Designing a nanobody against a Pandoraea LuxR family regulator

The binder, a nanobody, covers a mostly helical surface, with some strand and loop, on a LuxR family transcriptional regulator from Pandoraea. All structures and binding outcomes here are computed predictions, not measurements.

Target sequence: MEWGRQYARLVEMLDIAARETKSPAIQRSPFVDSRGNVQMDEITKFPIFGFNGKVLGIVTYRHDITRTIPPVRVYQIHRYFHPIAEAIKRSLVFFGADTDFLFLPTEAQIYVFLLRSERYSNKEIARFMGISDRTVECHCATLRNKIVDGDLAHVIHILKRKMSCDENSIQS

Starting nanobody: QVQLVESGGGLVQVGGSLRLSCVVSGSIPLYNPMGWYRQAPGKRREMVADIFFDGFALYAGSVKGRFTISRDNAKKTSYLQMNNVKPEDTGVYYCRLRSSRDYWGQGTQVTVSS

Backbone model:
Amino acid sequence: MEWGRQYARLVEMLDIAARETKSPAIQRSPFVDSRGNVQMDEITKFPIFGFNGKVLGIVTYRHDITRTIPPVRVYQIHRYFHPIAEAIKRSLVFFGADTDFLFLPTEAQIYVFLLRSERYSNKEIARFMGISDRTVECHCATLRNKIVDGDLAHVIHILKRKMSCDENSIQS
Amino acid sequence: QVQLVESGGGLVQVGGSLRLSCVVSGSIPLYNPMGWYRQAPGKRREMVADIFFDGFALYAGSVKGRFTISRDNAKKTSYLQMNNVKPEDTGVYYCRLRSSRDYWGQGTQVTVSS
């Protein structure tokens, strides 16, 4: 797995950085497991000092921060490891919103959905995506046709609750 | 059609700096991640840096702190600022765009000399 090698190299370089700077070394990195589940990790390596100021060892702390990053970035890290259709499916499952979609949204539509959930205006979404305000409105209309009862606001509410409620699922 | 064109490669002295550019032409959404990969002679192509449309960047451990990736969405361009280059940075650098399919540039040669 190409990413596994890059992740291991990152962990090794964090050890070196913490020892050389005598300071905590922190890095955020996406991670994918053997089942294809994706998360955002925050990896911190703390040096442990002796009385002479030498580094005696390194303590590693790994924290799953997926629910603290913007929903759009949750999709982007899924897309980093998976084809579009799979990334959309896995992201909707992660948000607890998969059963509210009758049909899979396109990539443009998932971006509109996620940016709306982050409270961006249609004009701001258009600017971020490099498309017209009218195109954003068309995507919203199509999203409603793909959602149970056309209730886009409800599905956004489900997503927001899921993202705000998972701090109790602390992993280390 | 979608094309990625790298520029800025060349010869650079150890410890020096070089800036690579990748211009995307064609009709493509701006929200897809852009990246830089490299391949040294006899080695596998490896990730150097990736940047998301919101500016979040990932780096290979071997370049973190020395290289900086950035993007200009208005110009459809990504940049790789290479500082404090080392001999092991020598190779062909490729731009990558992850979209409905992977798009790759043709590559630009970077050679680090002592």
């Amino acid at each position: 797995m190409e990413w596994g090698r890059q992740y291991a190299r990152l962990v090794e370089m964090l050890d070196i950085a913490a020892r050389e700077t005598k300071s905590p070394a922190i890095q955020r990195s996406p991670f994918v497991d053997s089942r294809g589940n994706v998360q955002m990790d925050e990896i911190t390596k703390f040096p442990i000092f002796g009385f002479n100021g030498k580094v005696l060892g390194i303590v590693t702390y790994r924290h799953d921060i997926t629910r603290t990053i913007p929903p759009v970035r949750v999709y982007q890290i899924h897309r980093y490891f998976h084809p579009i259709a799979e990334a959309i499916k896995r992201s909707l499952v992660f948000f607890g919103a998969d059963t509210d979609f009758l049909f899979l949204p396109t990539e443009a539509q998932i971006y509109v959905f996620l940016l709306r959930s982050e409270r961006y205006s249609n004009k701001e979404i258009a600017r971020f995506m490099g498309i017209s305000d009218r195109t954003v409105e068309c995507h919203c209309a199509t999203l409603r046709n793909k959602i149970v009862d056309g209730d886009l606001a409800h599905v956004i509410h489900i997503l927001k609750r899921k993202m705000s409620c998972d701090e109790n699922s602390i992993q280390s | 059609q979608v094309q990625l064109v790298e520029s800025g490669g060349g010869l650079v002295q150890v410890g020096g700096s070089l800036r690579l550019s990748c211009v995307v032409s064609g009709s493509i959404p701006l929200y897809n991640p852009m990246g830089w990969y490299r391949q040294a002679p006899g080695k596998r192509r490896e990730m150097v840096a990736d940047i998301f449309f919101d500016g979040f960047a990932l780096y290979a451990g071997s370049v973190k702190g020395r290289f900086t990736i950035s993007r200009d969405n208005a110009k459809k361009t990504s940049y790789l600022q290479m500082n404090n280059v080392k001999p092991e940075d020598t190779g062909v650098y490729y731009c990558r765009l992850r979209s409905s399919r992977d798009y790759w540039g043709q590559g630009t040669q970077v050679t680090v000399s002592s």

Numbering is sequential along each chain, not an antibody scheme. Each round edits the best nanobody so far, called the reference.

Round 1 changes arginine 98 to threonine and serine 100 to arginine in CDR3. Arg98 lies against target Tyr80 and hydrogen-bonds to its backbone, while Ser100 grazes target Arg79 and Ile84. Is the pair favourable for binding?

Result: It is predicted to be neutral, and the reference stays. The variant cannot be placed reliably, so contacts offer no explanation.

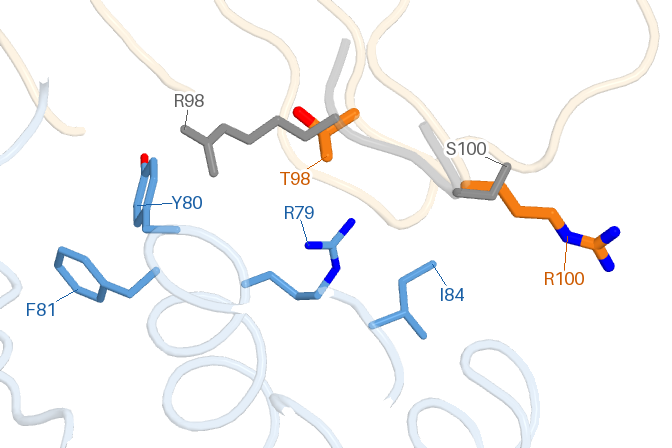
Arginine 98 to threonine and serine 100 to arginine, with old side chains gray, new ones orange, and target residues, including Arg79 and Tyr80, blue. Throughout, dashed lines are the polar contacts of just the one model drawn; the discussion ignores those that don't recur across predictions.

Round 2 changes phenylalanine 53 to isoleucine and phenylalanine 56 to leucine in CDR2. Phe53 touches target Val72, Gln76, Tyr111 and Phe128, and Phe56 touches target Met40 and Arg73. How does the variant compare?

Result: It probably underperforms the reference. Its placement is uncertain, but smaller aliphatic groups may cover this surface less well than rings.

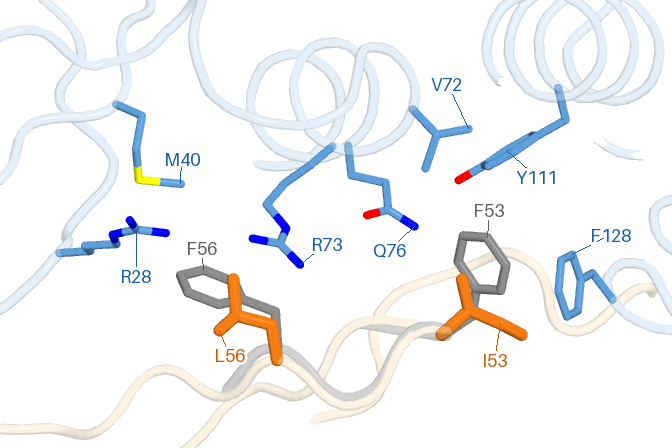
Phenylalanine 53 to isoleucine and phenylalanine 56 to leucine, laid onto the earlier pose, with target Met40, Arg73 and Phe128.

Round 3 changes leucine 30 to serine in CDR1 and serine 100 to aspartate. Leu30 has no steady contact, and Ser100 grazes target Arg79 and Ile84. Is the target held more firmly?

Result: Yes, far more firmly in the prediction, and this becomes the reference. Ser30 hydrogen-bonds to the backbone of target Met129, while Asp100 only brushes target Ile84. Binder Tyr31 gains target Ala108 but loses its backbone bond to target Tyr111. The serine's bond may explain the gain, though neither edit is tested alone.

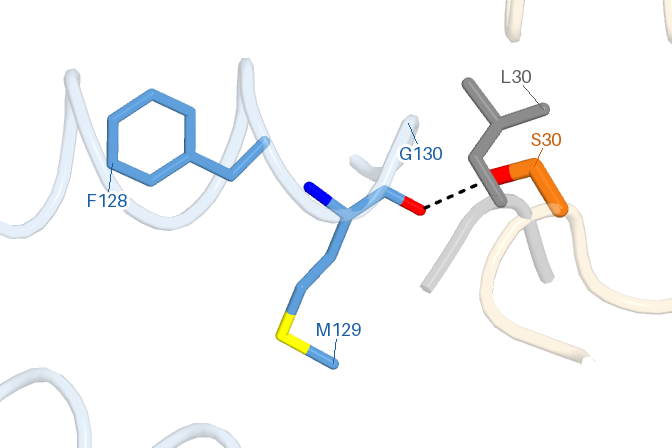
Leucine 30 to serine, with target Phe128, Met129 and Gly130.

Round 4 changes serine 30 to tyrosine and phenylalanine 53 to tryptophan. Ser30 bonds to target Met129, and Phe53 rests on target Tyr111, Phe128 and Met129. Does the target gain a stronger partner?

Result: No, a far weaker one is predicted. The binder shifts, Tyr30 finds no steady contact, and Trp53 meets target Val72 and Phe128. Added bulk at either position may spoil the fit.

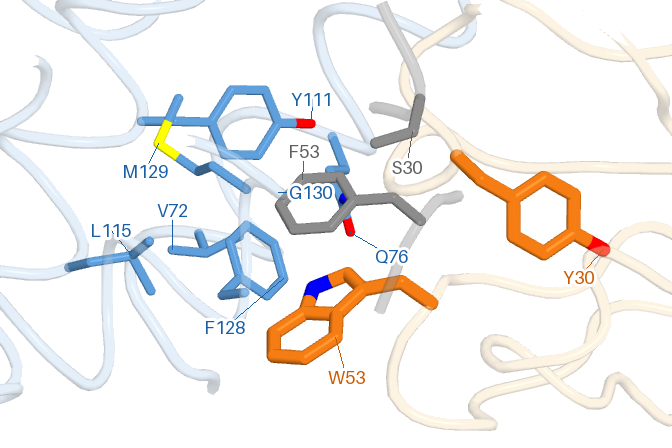
Serine 30 to tyrosine and phenylalanine 53 to tryptophan, with target Val72, Phe128 and Met129.

Round 5 changes tyrosine 59 to tryptophan in CDR2 and arginine 98 to histidine. Tyr59 grazes target Leu10. Arg98 hydrogen-bonds to target Arg79 and Tyr80, close to the former's positive charge. Which way does affinity move?

Result: Neither way; predicted affinity is about unchanged, and the reference stays. Trp59 brushes target Trp3, and His98 barely reaches target Arg79 and Tyr80. Reduced repulsion may offset the lost bonds.

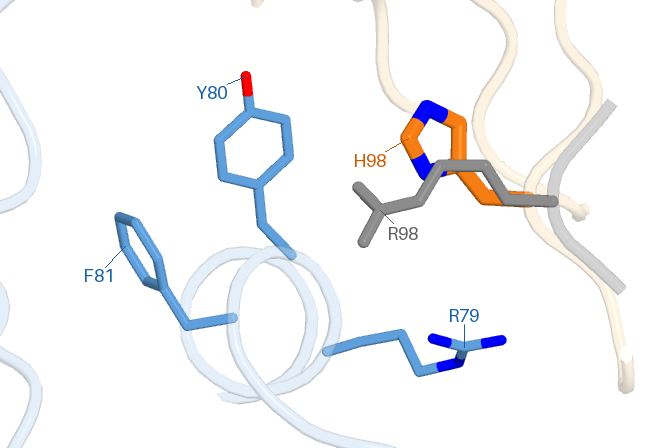
Arginine 98 to histidine, with target Arg79, Tyr80 and Phe81.

Round 6 changes arginine 98 to tyrosine and aspartate 100 to isoleucine. Arg98 bonds to target Arg79 and Tyr80, and Asp100 grazes target Ile84. Does this mature affinity?

Result: No, it sharply erodes predicted affinity. No dependable pose emerges to show which edit does the harm.

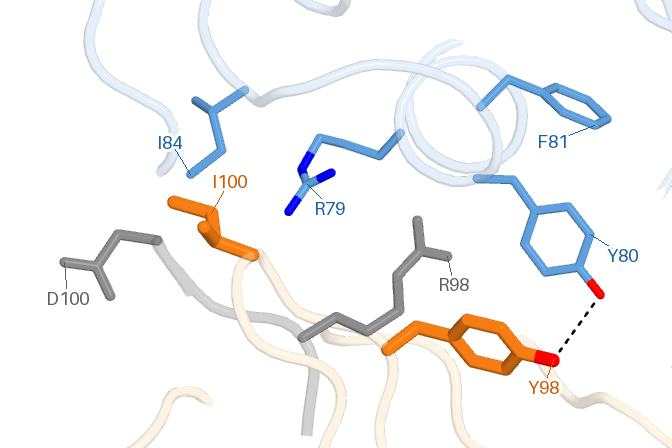
Arginine 98 to tyrosine and aspartate 100 to isoleucine, with target Arg79, Tyr80 and Ile84.

Round 7 changes arginine 98 to leucine and serine 99 to proline. Both old residues make backbone hydrogen bonds to target Arg79, and Arg98 also holds target Tyr80. Is this favourable or unfavourable?

Result: Unfavourable, as modelled. The binder shifts, with Leu98 against target Tyr80 and Pro99 against target Arg79 and Tyr80. This packing probably fails to replace the lost hydrogen bonds.

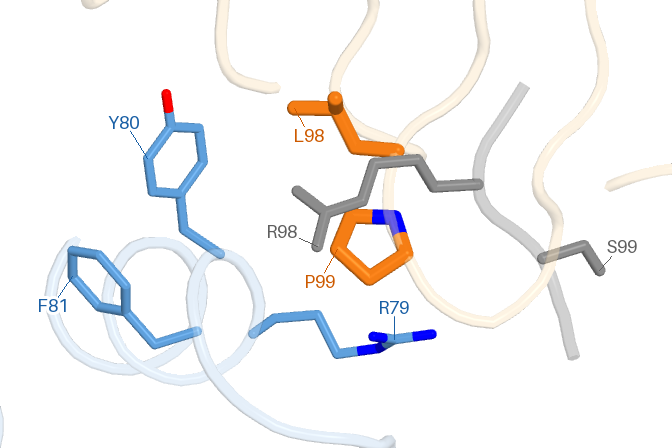
Arginine 98 to leucine and serine 99 to proline, with target Arg79 and Tyr80.

Round 8 changes asparagine 32 to serine in CDR1 and arginine 101 to proline in CDR3. Asn32 grazes target Glu107, and Arg101 has no steady contact. How does this compare with the reference?

Result: It probably outperforms the reference, and both edits are kept. Neither new residue steadily touches the target, so contacts do not explain the gain. Proline might stiffen its loop.

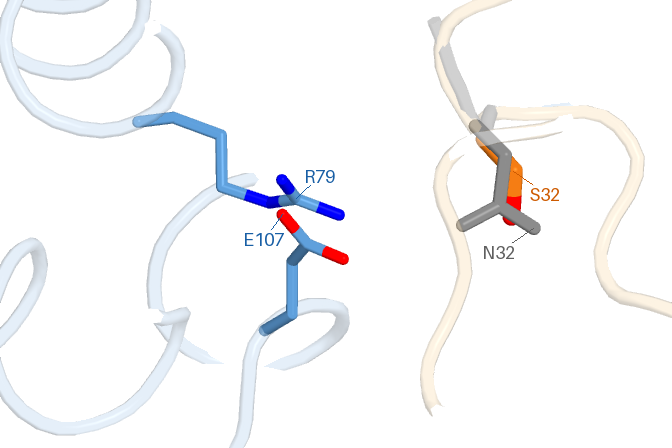
Asparagine 32 to serine, with target Arg79 and Glu107.

Round 9 changes phenylalanine 52 to isoleucine and phenylalanine 56 to serine in CDR2. Phe52 touches target Gln76 and Arg79, and Phe56 covers target Met40, Arg73, Gln76 and Ile77. Is the target bound more firmly?

Result: No, binding is expected to be far less firm. The placement is unreliable, but losing both rings plausibly removes much of the packing.

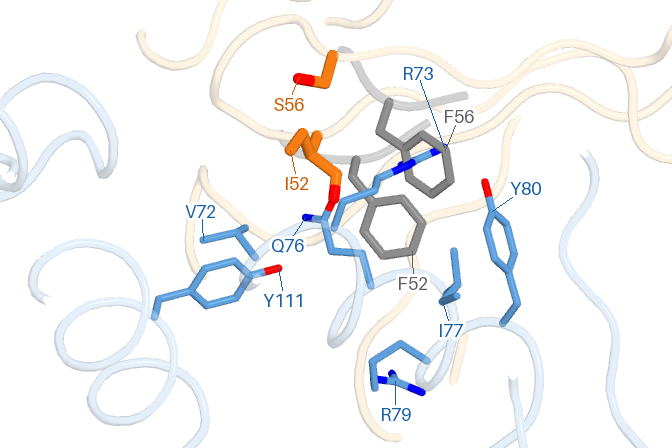
Phenylalanine 52 to isoleucine and phenylalanine 56 to serine, with target Arg73, Gln76 and Ile77.

Round 10 changes phenylalanine 52 to leucine and aspartate 54 to glutamate. Phe52 touches target Gln76 and Arg79, while Asp54 hydrogen-bonds to target Gln76 and touches target Ile170. Is this a stronger partner?

Result: No, a far weaker one by prediction. Leu52 meets target Tyr80, Glu54 barely reaches target Arg73, and the shifted binder loses its Ser30 bond. Reshaping CDR2 seems to disturb CDR1 too.

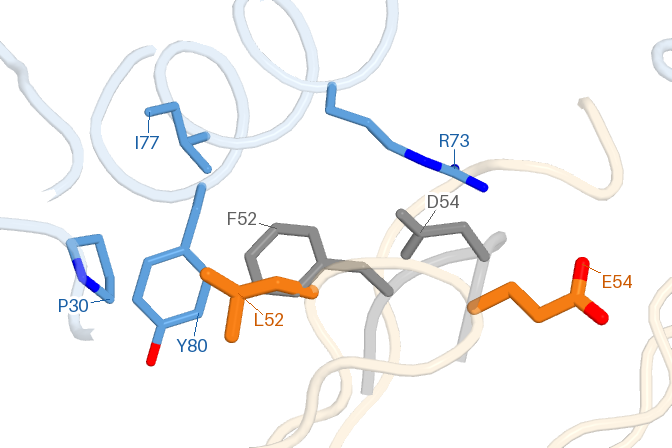
Phenylalanine 52 to leucine and aspartate 54 to glutamate, with the old binder laid onto the new pose beside target Arg73 and Tyr80.

Round 11 changes tyrosine 31 to tryptophan in CDR1. Tyr31 lies against target Glu107, Ala108, Tyr111 and Met129. In which direction does affinity shift?

Result: Upward; predicted affinity rises, and this becomes the reference. Trp31 touches the same residues, and its larger ring system probably covers this mostly nonpolar patch more fully.

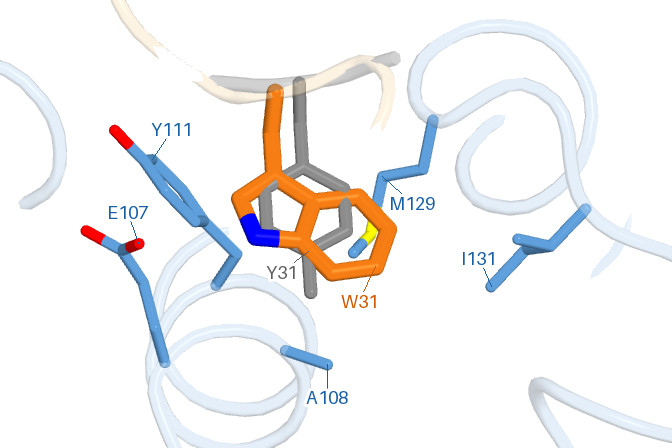
Tyrosine 31 to tryptophan, with target Glu107, Ala108, Tyr111 and Met129.

Round 12 changes serine 30 to aspartate and phenylalanine 53 to valine. Ser30 bonds to target Met129, and Phe53 rests on target Tyr111 and Phe128. Is this an affinity-maturing change?

Result: No, computed affinity falls steeply, with no trustworthy pose. A negative charge may suit the target backbone poorly, or valine may be too small for the aromatic patch.

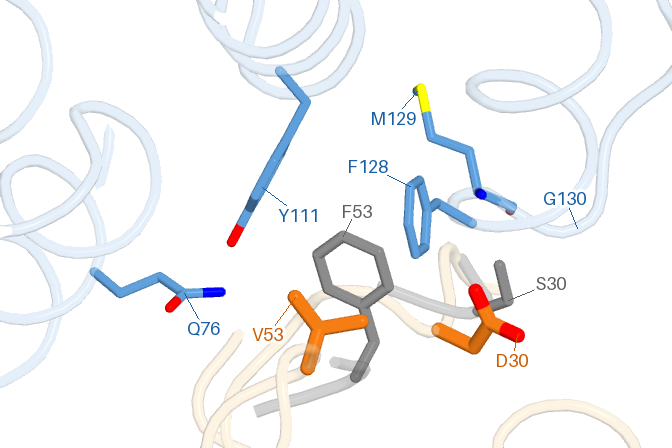
Serine 30 to aspartate and phenylalanine 53 to valine, with target Tyr111, Phe128 and Met129.

Round 13 changes serine 30 to leucine and tryptophan 31 to lysine. Ser30 bonds to target Met129, and Trp31 covers target Glu107, Ala108, Tyr111 and Met129. Is the pair favourable for binding?

Result: It is predicted to be strongly unfavourable, and its placement is unresolved. Leucine lacks the hydroxyl and lysine the broad ring, and either loss could matter.

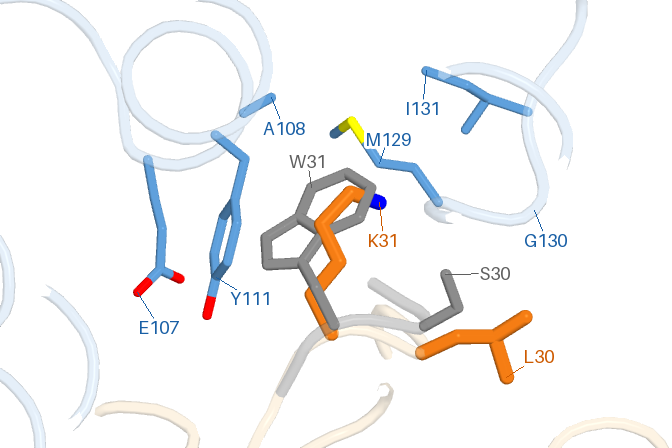
Serine 30 to leucine and tryptophan 31 to lysine, with target Glu107, Tyr111 and Met129.

Round 14 changes arginine 98 to lysine. Arg98 bonds to target Arg79 and the backbone of target Tyr80. How does the variant measure up?

Result: It probably underperforms the reference by far. Lys98 keeps the Arg79 bond and Tyr80 packing but loses the Tyr80 bond, and binder Met47 leaves target Trp3. Keeping a positive charge without that bond may be costly, which would fit the milder outcomes with threonine and histidine.

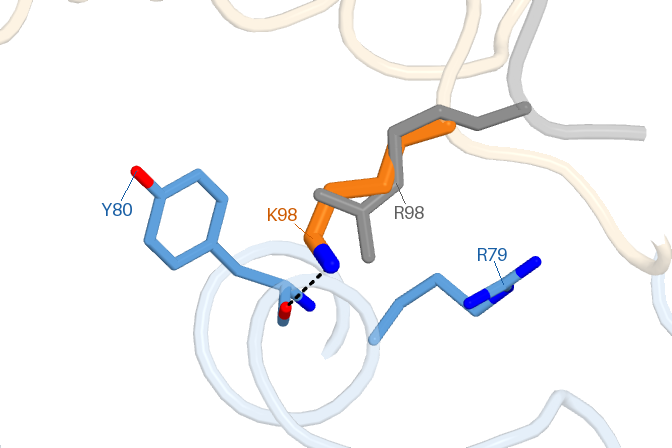
Arginine 98 to lysine, with target Arg79 and Tyr80.

Round 15 changes serine 30 to threonine and phenylalanine 53 to isoleucine. Ser30 bonds to target Met129, and Phe53 touches target Tyr111 and Phe128. Is the hold firmer?

Result: No, the modelled hold is far looser. Thr30 keeps the bond, and Ile53 keeps both neighbours and adds target Met129, so contacts do not explain the drop. Branching near the backbone may fit poorly at either position.

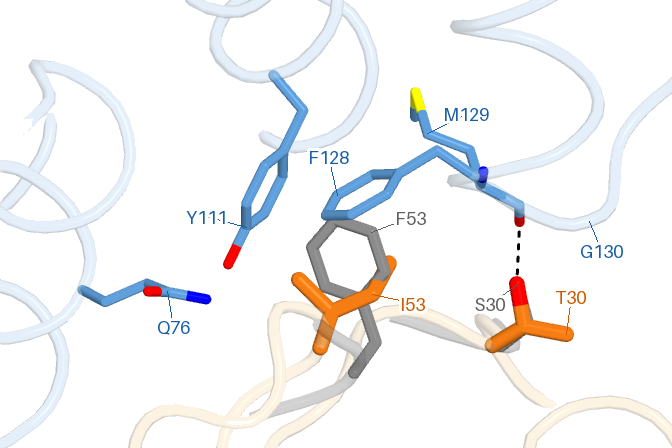
Serine 30 to threonine and phenylalanine 53 to isoleucine, with target Tyr111, Phe128 and Met129.

Round 16 changes phenylalanine 52 to tyrosine. Phe52 now sits against target Gln76 and Tyr80. Does this make a stronger partner?

Result: No, a far weaker one is expected. Tyr52 hydrogen-bonds to the backbone of target Gln76, but binder Asp50 loses its bond to target Tyr80. The added hydroxyl may upset a snug arrangement.

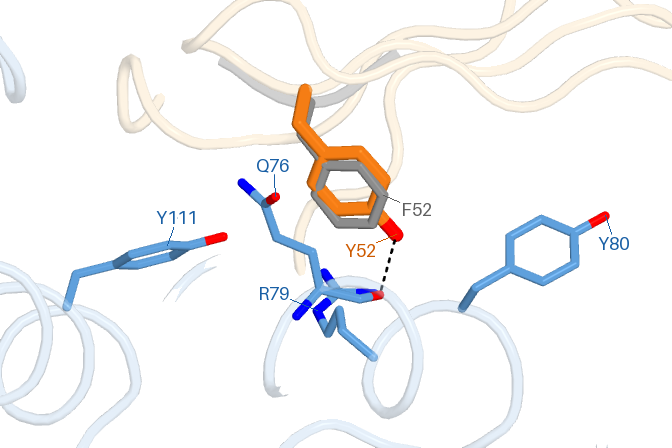
Phenylalanine 52 to tyrosine, with target Gln76 and Tyr80.

Round 17 changes phenylalanine 56 to alanine. Phe56 covers target Met40, Arg73, Gln76 and Ile77. Which way does affinity go?

Result: Downward; predicted affinity drops greatly. No reliable placement emerges, and a methyl group probably cannot fill the ring's space.

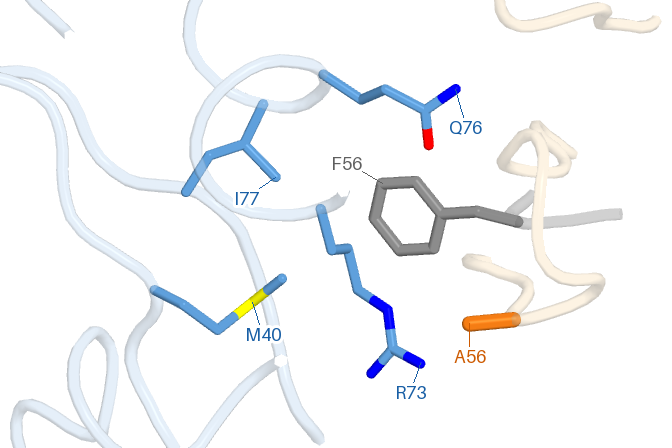
Phenylalanine 56 to alanine, with target Met40, Arg73, Gln76 and Ile77.

The best design comes from round 11 and carries Ser30, Trp31, Ser32, Asp100 and Pro101. It is predicted to bind far better than the start, with a confidently modelled interface.

Final nanobody: QVQLVESGGGLVQVGGSLRLSCVVSGSIPSWSPMGWYRQAPGKRREMVADIFFDGFALYAGSVKGRFTISRDNAKKTSYLQMNNVKPEDTGVYYCRLRSDPDYWGQGTQVTVSS

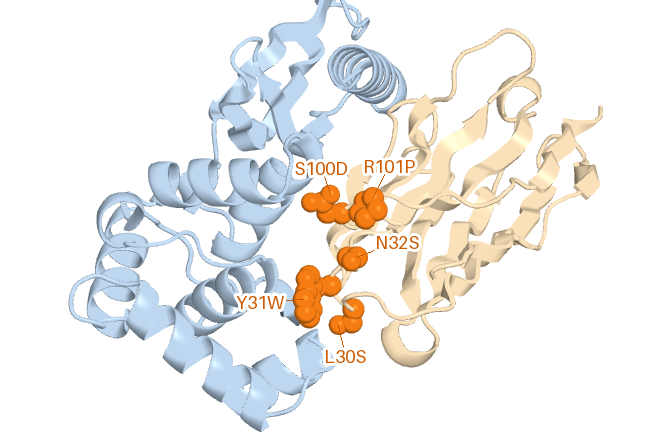
The final complex, with the target pale blue, the binder pale orange and side chains that differ from the start as orange spheres.

The predictions favour a binder built around aromatic contacts: tryptophan at 31 against target Ala108, Tyr111 and Met129, and phenylalanines at 52 against target Gln76 and Tyr80, at 53 against target Tyr111 and Phe128, and at 56 against target Met40 and Ile77. They also favour a small hydroxyl side chain, Ser30, bonding to the backbone of target Met129, and retain binder Asp50, Asp54 and Arg98 as polar partners for the target's Arg73 to Tyr80 stretch. The evidence for 30, 53 and 54 comes only from paired edits, and 50 is untested.

The clearest things to avoid are tyrosine at 52, alanine at 56 and lysine at 98. Paired edits also argue against enlarging Ser30 or replacing Phe53, even with a similar side chain.